The starting design is a nanobody directed at the UPF0145 protein RINTU1_29630 from Enterobacterales.

Target sequence: MQLSTTPTLQGSTIAQYCGIVSSEAMLSVNIFHGFFTNIRHLIGGRLCGYEVELHKARQIAFTKLQAQAEKLAADAVVGITIDYHVVGKNGSMLMLNLNGTAVKLD

Starting nanobody: QVQLVESGGGLVQPGGSLRLSCVASGFTIINSIINWFRQAPGKEREFVAGVDLAGDYIYYADSVKGRFTVSRDDAKNTVYLQMNSLKPEDTGVYYCKRSRQYSPDVLWGQGTQVTVSS

Predicted starting complex, target first:
């Protein structure tokens, strides 16, 4: 399924707007805090473990977004937005939120 | 060659059960999204159930939730649809569909007939 942040797809015509689709993924910042501190101490401050977990969270969120579009028998999702929010007590959680419009193409 | 083959359809009484199989050849299902669709006579093909990459996320149409269960066996390269408490409105040709993330590529199976009738 094509997934795009653009409102349209070059070379394709939107035949039907199937609906709004969304997905979320959550990360615990407290879990990563101790790991990043240890990594930074040993390797001079690089936070590689956090980037890997964030990438995994994005992959999960996009997978869920496509699943919502598949339920609508859509061909693509356009107008995708990607938002990050610090949530929970003392900013203990990072929420990734995806929104888009599921469409059928000609 | 690359293909999906559905099997396990048949005639069943209301309240009965069937298990459909979708066998993949020429590719592994591990990196694919596999969905079940169905088409009743004179109707458009509709979504039934699906499973994501690695089988971690499974999702259902509201009309089948609680009655149908998707599972997969990566060693057999097969996705299953367990259909319980079947109703006449579940009658149709059941297709499995492969889709890819970030790709327009779609592969359909040939379908298997399910008939729920007294």
């Amino acid at each position: 399924m094509q997934l795009s942040t653009t409102p349209t797809l070059q070379g394709s015509t939107i035949a039907q707007y199937c609906g709004i689709v969304s997905s979320e993924a959550m990360l615990s910042v407290n879990i990563f805090h101790g790991f990043f501190t240890n990594i930074r101490h040993l390797i001079g401050g690089r936070l590689c473990g956090y980037e890997v977990e964030l990438h995994k969270a994005r992959q999960i969120a996009f997978t869920k977004l496509q699943a919502q579009a598949e339920k609508l028998a859509a061909d693509a999702v356009v107008g995708i937005t990607i938002d990050y929010h610090v949530v929970g007590k003392n900013g203990s959680m990072l929420m990734l939120n995806l929104n888009g419009t599921a469409v059928k193409l000609d | 060659q690359v293909q999906l083959v559905e099997s396990g359809g048949g005639l069943v009484q209301p309240g009965g059960s069937l298990r459909l199989s979708c066998v993949a050849s020429g590719f592994t299902i591990i990196n694919s999204i596999i969905n079940w669709f169905r088409q009743a006579p004179g109707k458009e093909r509709e979504f039934v159930a699906g499973v994501d990459l690695a089988g971690d996320y499974i999702y259902y149409a509201d009309s089948v939730k609680g009655r149908f269960t998707v599972s997969r066996d990566d060693a057999k390269n097969t996705v299953y649809l367990q259909m319980n408490s079947l109703k006449p409105e579940d009658t149709g040709v059941y297709y499995c569909k492969r889709s890819r993330q970030y790709s327009p590529d779609v592969l359909w199976g040939q379908g298997t007939q399910v008939t729920v009738s007294s």

Residues are numbered sequentially along each chain, not by an antibody scheme. All structures here are computed, and so is every verdict on whether a change strengthens, weakens or maintains binding.

The nanobody lies along a helical stretch of the target. From CDR1, I33 touches target Q66 and N35 hydrogen-bonds to target E70. From CDR2, D52 meets target T63, Y57 lies against target K64 and A67, and Y59 covers target A67 and K71. Framework residues F37 and F47 rest against target A73 and against target E70 and K71, respectively, while the binder's K65 sits near the like-charged K71.

In CDR3, K97 forms a salt bridge with target E70, S99 hydrogen-bonds to target Q66 and E70, and Q101 hydrogen-bonds to target T63. Binder R100, Y102 and S103 make backbone hydrogen bonds with target M1. The Y102 ring meets target L3 and F62, and binder P104 touches target Q2.

Each step mutates the nanobody, starting from the best design so far, and is compared with that design.

Q: In which direction does Y59N shift affinity for the target?

A: Downward; predicted affinity drops. The tyrosine spans target A67 and K71, whereas the shorter, polar asparagine reaches only K71. Binder N35 also loses its packing against target E70. The ring probably supplies useful cover over the helix, and Y59 stays.

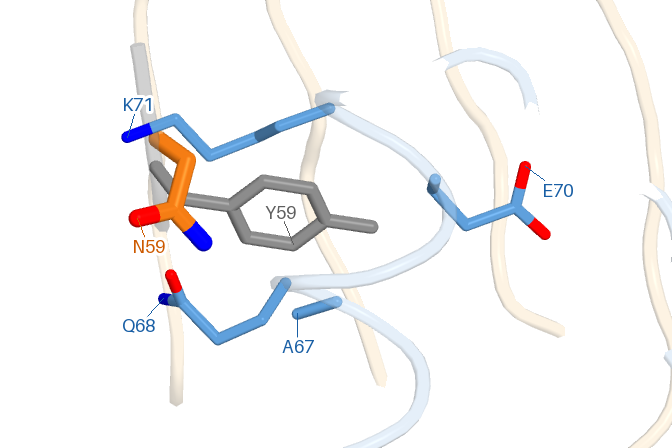
Y59N beside target A67, Q68, E70 and K71, with the old side chain in gray, the new one in orange and target residues in blue. Only one of the repeated predictions is pictured each time, with dashes for its possible hydrogen bonds; only those that persist from model to model count as bonds in the text.

Q: Would you expect K97T to destabilise the binder–target complex?

A: Yes, the complex is predicted to be much less stable. The variant cannot be placed reliably on the target. Threonine has neither the charge nor the reach of lysine, so the likely cause is the loss of the salt bridge to target E70. K97 is retained.

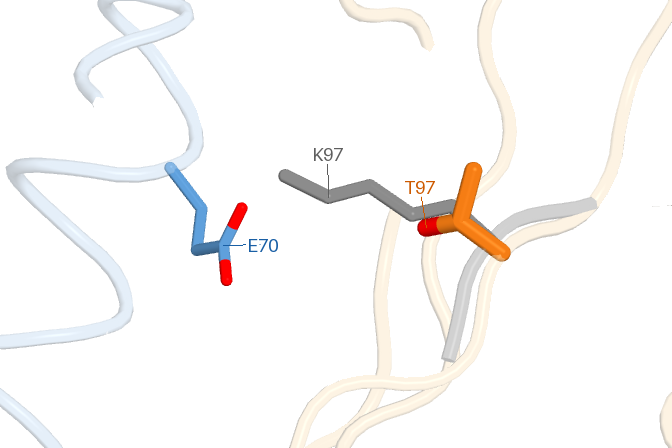
K97T near target E70, overlaid on the earlier design's pose.

Q: Would D52N, Y59V and Y102R together make the binder better?

A: Probably not; it looks far worse in the model. N52 still touches target T63, but V59 gives up target A67. R102 keeps the backbone bond to target M1 while losing L3 and F62, and binder P104 leaves target Q2. A charged arginine seems ill suited to that hydrophobic patch, though the blame cannot be divided among the mutations. None is kept.

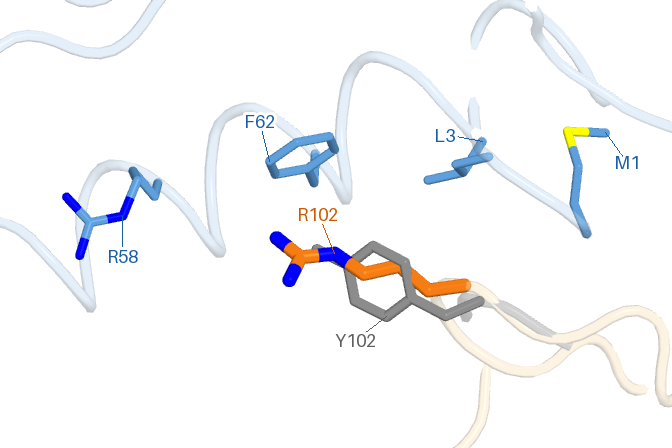
Y102R with target M1, L3, R58 and F62.

Q: Should the combination of Y57L, Y59W and S103G be avoided?

A: Yes, predicted binding drops steeply. No dependable binding arrangement emerges, so the new contacts are unknown. The mutations alter both CDR2 tyrosines over target A67, and glycine may loosen the backbone that pairs with target M1. Any of these could contribute, and the starting design stands.

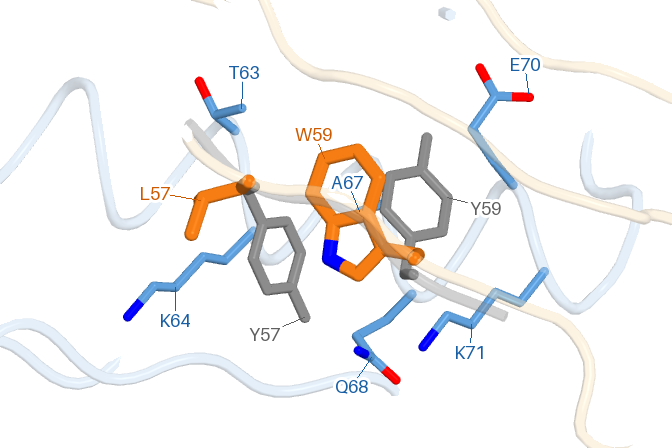
Y59W and Y57L with target T63, K64, A67, Q68, E70 and K71.

Q: If we swap in S99T, does the binder hold onto the target any differently?

A: Yes, its modelled hold weakens. Threonine makes the same hydrogen bonds to target Q66 and E70 as serine, so the contacts do not explain the drop. S99 remains.

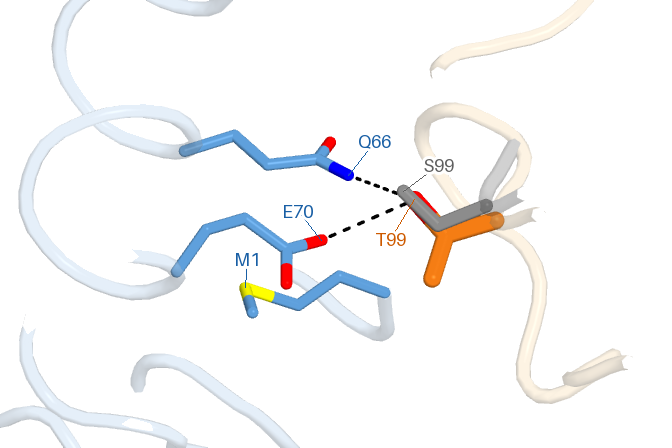
S99T with target M1, Q66 and E70.

Q: Does I33F make this binder stickier to the target?

A: Yes, it is predicted to be stickier. Isoleucine touches only target Q66, while phenylalanine extends across T63, Q66 and A67. The small threonine and alanine side chains plausibly leave room for a flat ring against the helix. Although binder Y57 loses touch with target K64, I33F is carried forward in the new best design so far.

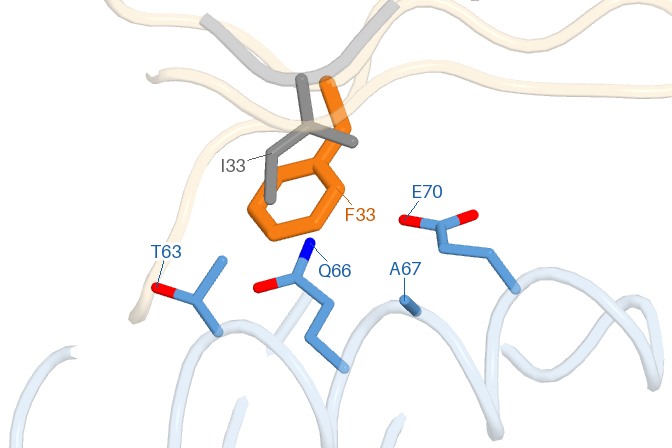
I33F with target T63, Q66, A67 and E70.

Q: Which way does Q101L move affinity?

A: Neither way; predicted affinity is about unchanged. This CDR3 position trades a hydrogen bond to target T63 for hydrophobic contact with target F62. Binder Y57 regains target K64, and S99 picks up a bond to target Q66 that the I33F design lacks. Gains and losses appear to balance, and Q101 stays.

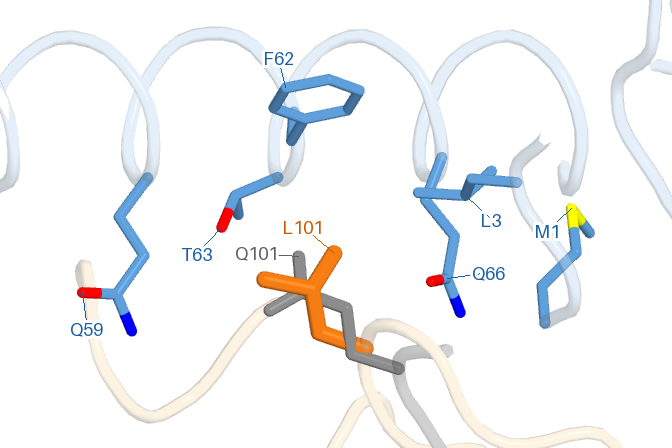
Q101L with target M1, L3, Q59, F62, T63 and Q66.

Q: Would you expect Y59D to destabilise the complex?

A: Yes, the computed complex is less stable. Aspartate forms a salt bridge with target K71, and binder E44 gains one with target K104. However, contact with target A67 disappears, and binder N35 and F47 no longer nestle against target E70. As with asparagine, lost packing seems to be the cost, and the charge pairs do not repay it. Y59 is kept.

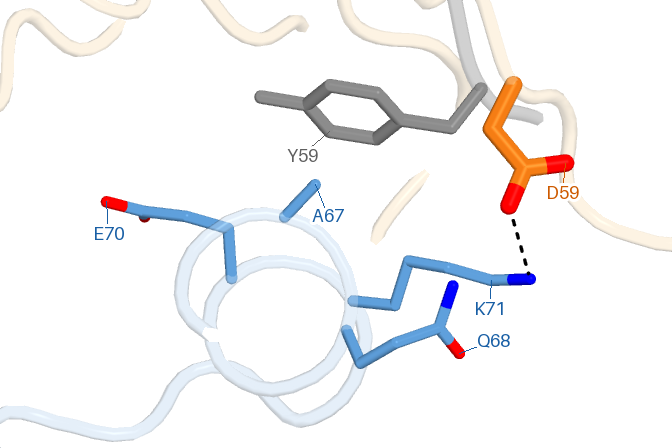
Y59D with target A67, Q68, E70 and K71.

Q: Would Y57V, Q101I and P104Y improve the binder?

A: Probably not; the prediction is much worse, with no well-defined placement on the target. In the best design so far, Y57 touches target A67 and hydrogen-bonds to Q68, Q101 bonds to target T63, and P104 meets target Q2. Valine and isoleucine cannot make those side-chain bonds, and removing proline may reshape CDR3. Their separate effects are unknown, and all are discarded.

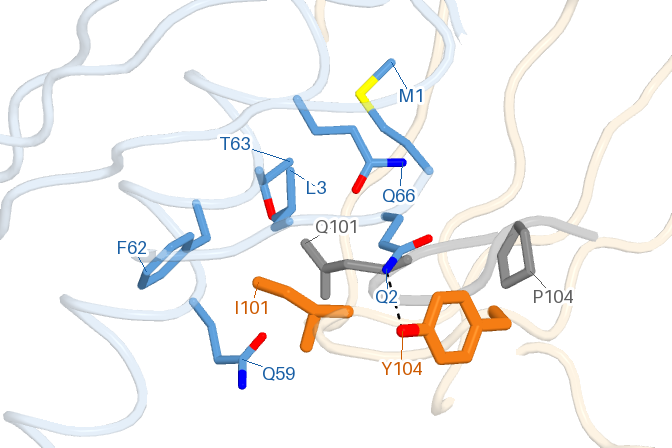
Q101I and P104Y with target M1, Q2, L3, Q59, F62, T63 and Q66.

Q: Should D52L, Y57Q and Y59D be avoided as a set?

A: Yes, binding is expected to fall. L52 shifts from target T63 to A67, and Q57 makes no lasting contact. D59 again pairs with target K71, as does binder E44 with target K104, but binder N35 and F47 lose their contacts with target E70. The pattern resembles Y59D alone, which may account for the drop. The set is not adopted.

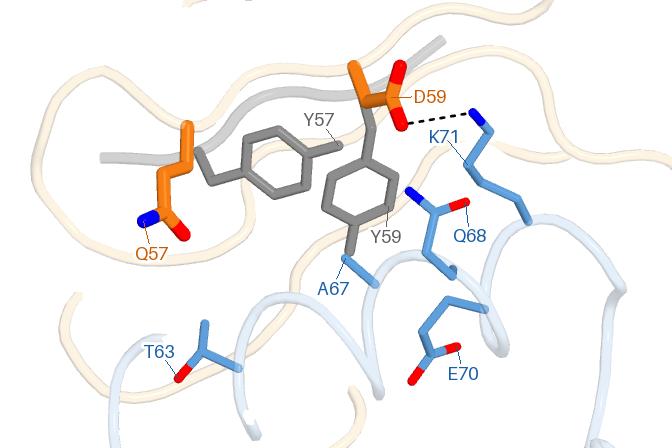
Y59D and Y57Q with target T63, A67, Q68, E70 and K71.

Q: With F33S, S99Y and S103Y swapped in, does the binder hold on any differently?

A: Yes, it is predicted to lose much of its hold, and its position on the target becomes uncertain. F33S removes the ring lying across target T63, Q66 and A67. Bulky tyrosines replace the serines that bond to target E70 and M1, and may crowd those sites. No single cause is isolated, and the I33F design stands.

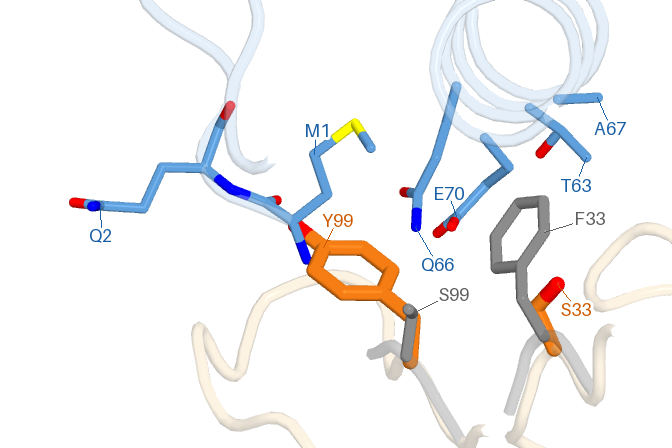
S99Y and F33S with target M1, Q2, T63, Q66, A67 and E70, overlaid on the earlier design's pose.

Q: Do I34M, Q101L and Y102F make this binder stickier?

A: Yes, the model makes it stickier. Like the isoleucine it replaces, M34 has no consistent contact with the target. L101 exchanges the bond to target T63 for contact with F62, and F102 preserves the tyrosine's contacts with target M1, L3 and F62. Binder L53 now reaches target T63, and S99 bonds to target Q66.

A less polar CDR3 may suit the L3 and F62 patch, but Q101L alone is neutral and the other two are not tested singly, so the credit belongs to the group. All three join I33F in the best design so far.

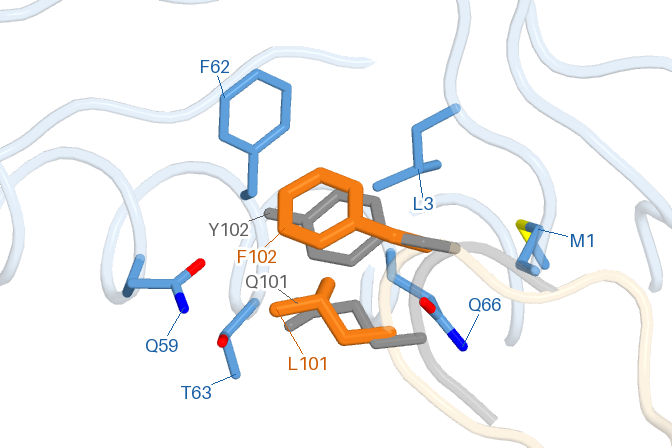
Y102F and Q101L with target M1, L3, Q59, F62, T63 and Q66.

Q: In which direction does L53F shift affinity?

A: In neither; computed affinity stays about level. Leucine in CDR2 rests against target T63, whereas the larger ring only grazes target Q59 and T63. Binder Y57 gains target K64, but F33 loses target A67 and N35 loses its bond to target E70. The extra bulk seems only to reshuffle contacts, so L53 stays.

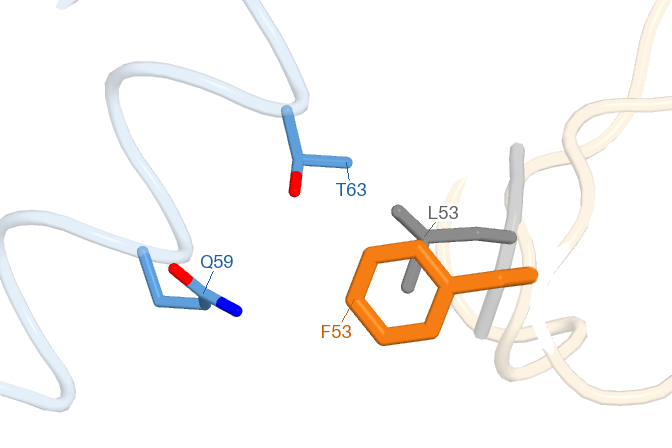
L53F with target Q59 and T63.

Q: Would you expect Y57K, Y59F and S99T to destabilise the complex?

A: Yes, severely, according to the prediction, which yields no trustworthy docked structure. Y59F and S99T are conservative, while Y57K replaces the ring over target A67 with a positive charge in the neighbourhood of target K64 and K71. Repulsion is possible, but this step cannot single it out. None is carried forward.

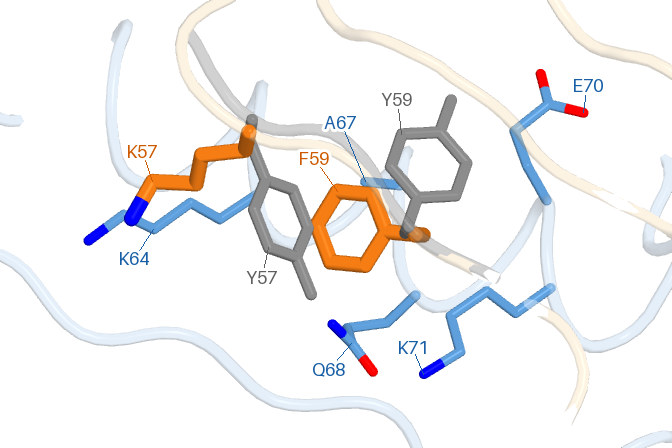
Y59F and Y57K with target K64, A67, Q68, E70 and K71, overlaid on the earlier design's pose.

Q: Would Y59L, S99R and L101Q make the binder better?

A: Probably not; it is modelled as far worse. R99 forms salt bridges with target E70 and D75 and bonds to the backbone of A74 and D75, but leaves Q66. L59 trades target K71 for Q68, and Q101 touches target L3 instead of F62. Binder N35 loses its bond to target E70, and L53 loses target T63. The new charge pairs apparently cannot offset this rearrangement, and the set is dropped.

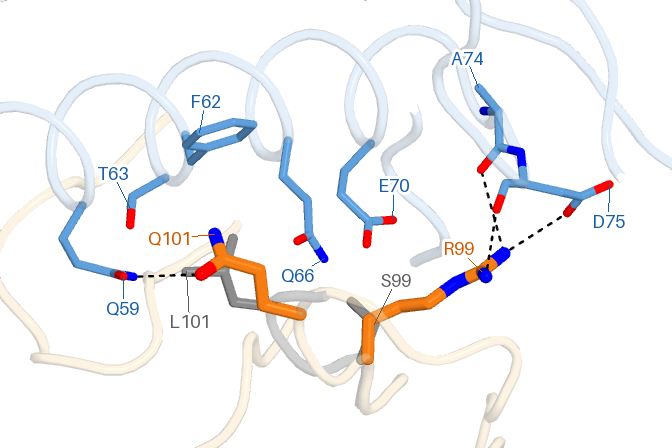
S99R and L101Q with target Q59, F62, T63, Q66, E70, A74 and D75.

Q: Should D52Y be avoided?

A: Not necessarily; it is predicted to be neutral. Position 52 moves from target T63 to A67, and binder Y57 does the reverse. F33 also loses target A67, and N35 sits less snugly against target E70. The new ring seems to take over surface that its neighbours already cover. D52 remains.

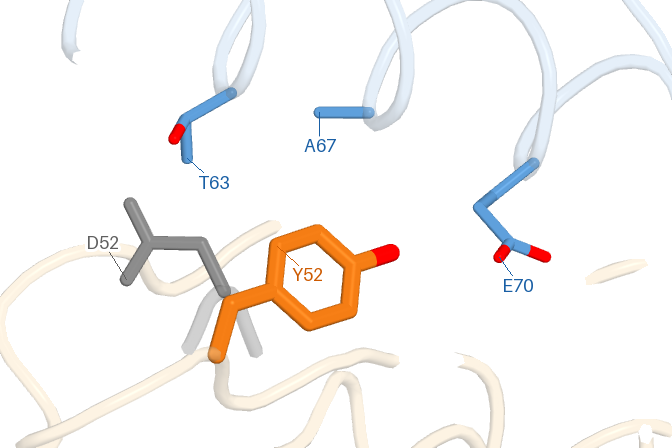
D52Y with target T63, A67 and E70.

Q: If we swap S99T into the present design, does the binder hold on any differently?

A: Not really; the modelled hold is about the same. The hydrogen bonds to target Q66 and E70 again survive. The same mutation is unfavorable in the starting design, so its effect may depend on the surrounding residues, though the contacts do not show how. Serine stays.

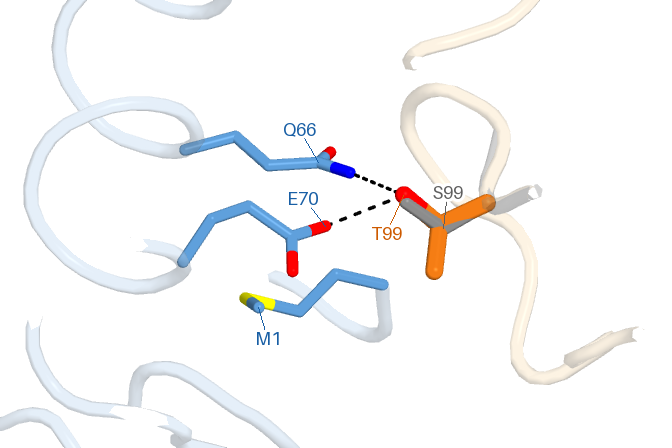
S99T beside target M1, Q66 and E70.

Q: Does F102L make this binder stickier to the target?

A: No, it is predicted to be less sticky. Leucine keeps the backbone bond to target M1 and the contact with L3, but misses F62, and binder P104 loses target Q2. Hydrophobicity alone seems insufficient here: tyrosine and phenylalanine both bridge L3 and F62, while leucine and arginine do not. F102 is retained.

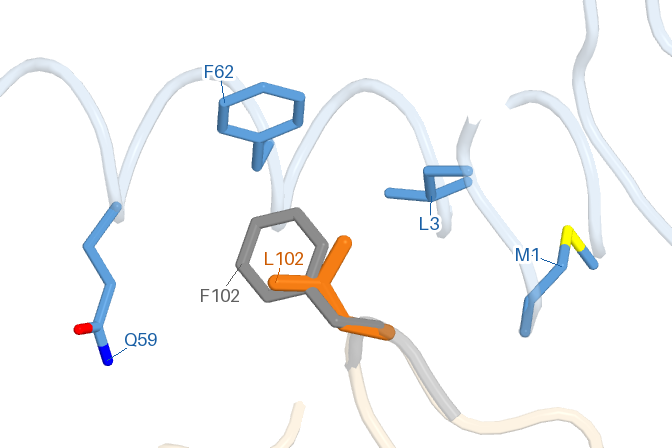
F102L with target M1, L3, Q59 and F62.

Q: Which way do L53I, Y59H and S99D move affinity?

A: Sharply downward in the prediction, with no reliable fit to the target. Aspartate puts a negative charge where serine bonds to target E70, which could cause repulsion. The other mutations alter the side chains that meet target T63, A67 and K71, and may share the blame. None is kept.

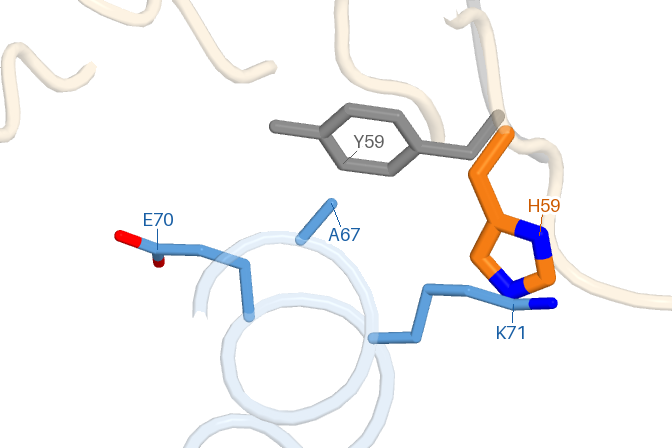
Y59H with target A67, E70 and K71, overlaid on the earlier design's pose.

The best design overall carries I33F, I34M, Q101L and Y102F. It is predicted to bind far better than the start, and its interface is modelled with confidence.

Final nanobody: QVQLVESGGGLVQPGGSLRLSCVASGFTIINSFMNWFRQAPGKEREFVAGVDLAGDYIYYADSVKGRFTVSRDDAKNTVYLQMNSLKPEDTGVYYCKRSRLFSPDVLWGQGTQVTVSS

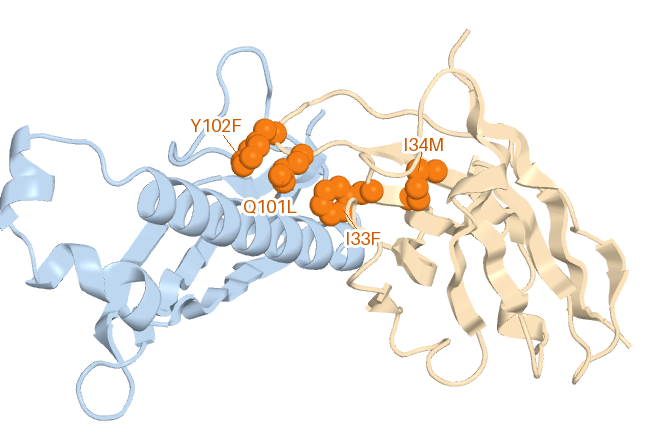
The whole final complex, with the target in pale blue, the binder in pale orange and the side chains that differ from the start as orange spheres.

The predictions favor a binder that covers the target's helix with aromatic rings and surrounds target E70 with polar partners. That means phenylalanine at 33 across target T63, Q66 and A67, tyrosine at 59 over target A67 and K71, and lysine at 97 for the salt bridge to E70. N35 and a small hydroxyl side chain at 99, preferably serine, supply hydrogen bonds to that glutamate. Tyrosine at 57 is the cautious choice, although it is only ever replaced alongside other mutations.

At the target's N-terminus, the predictions favor a CDR3 backbone paired with target M1 and an aromatic ring at 102 bridging target L3 and F62. F102 with L101 and M34 is the preferred combination. Positions 52, 53 and 101 each tolerate the substitution tested there singly, without a clear gain.

The changes to avoid, on these predictions, are removing the charge at 97, putting short polar side chains at 59 and giving up the ring at 102. Bulky or charged residues at 99 appear only in combinations, all of which fare much worse. New salt bridges do not make up for lost packing and hydrogen bonds in any variant modelled here.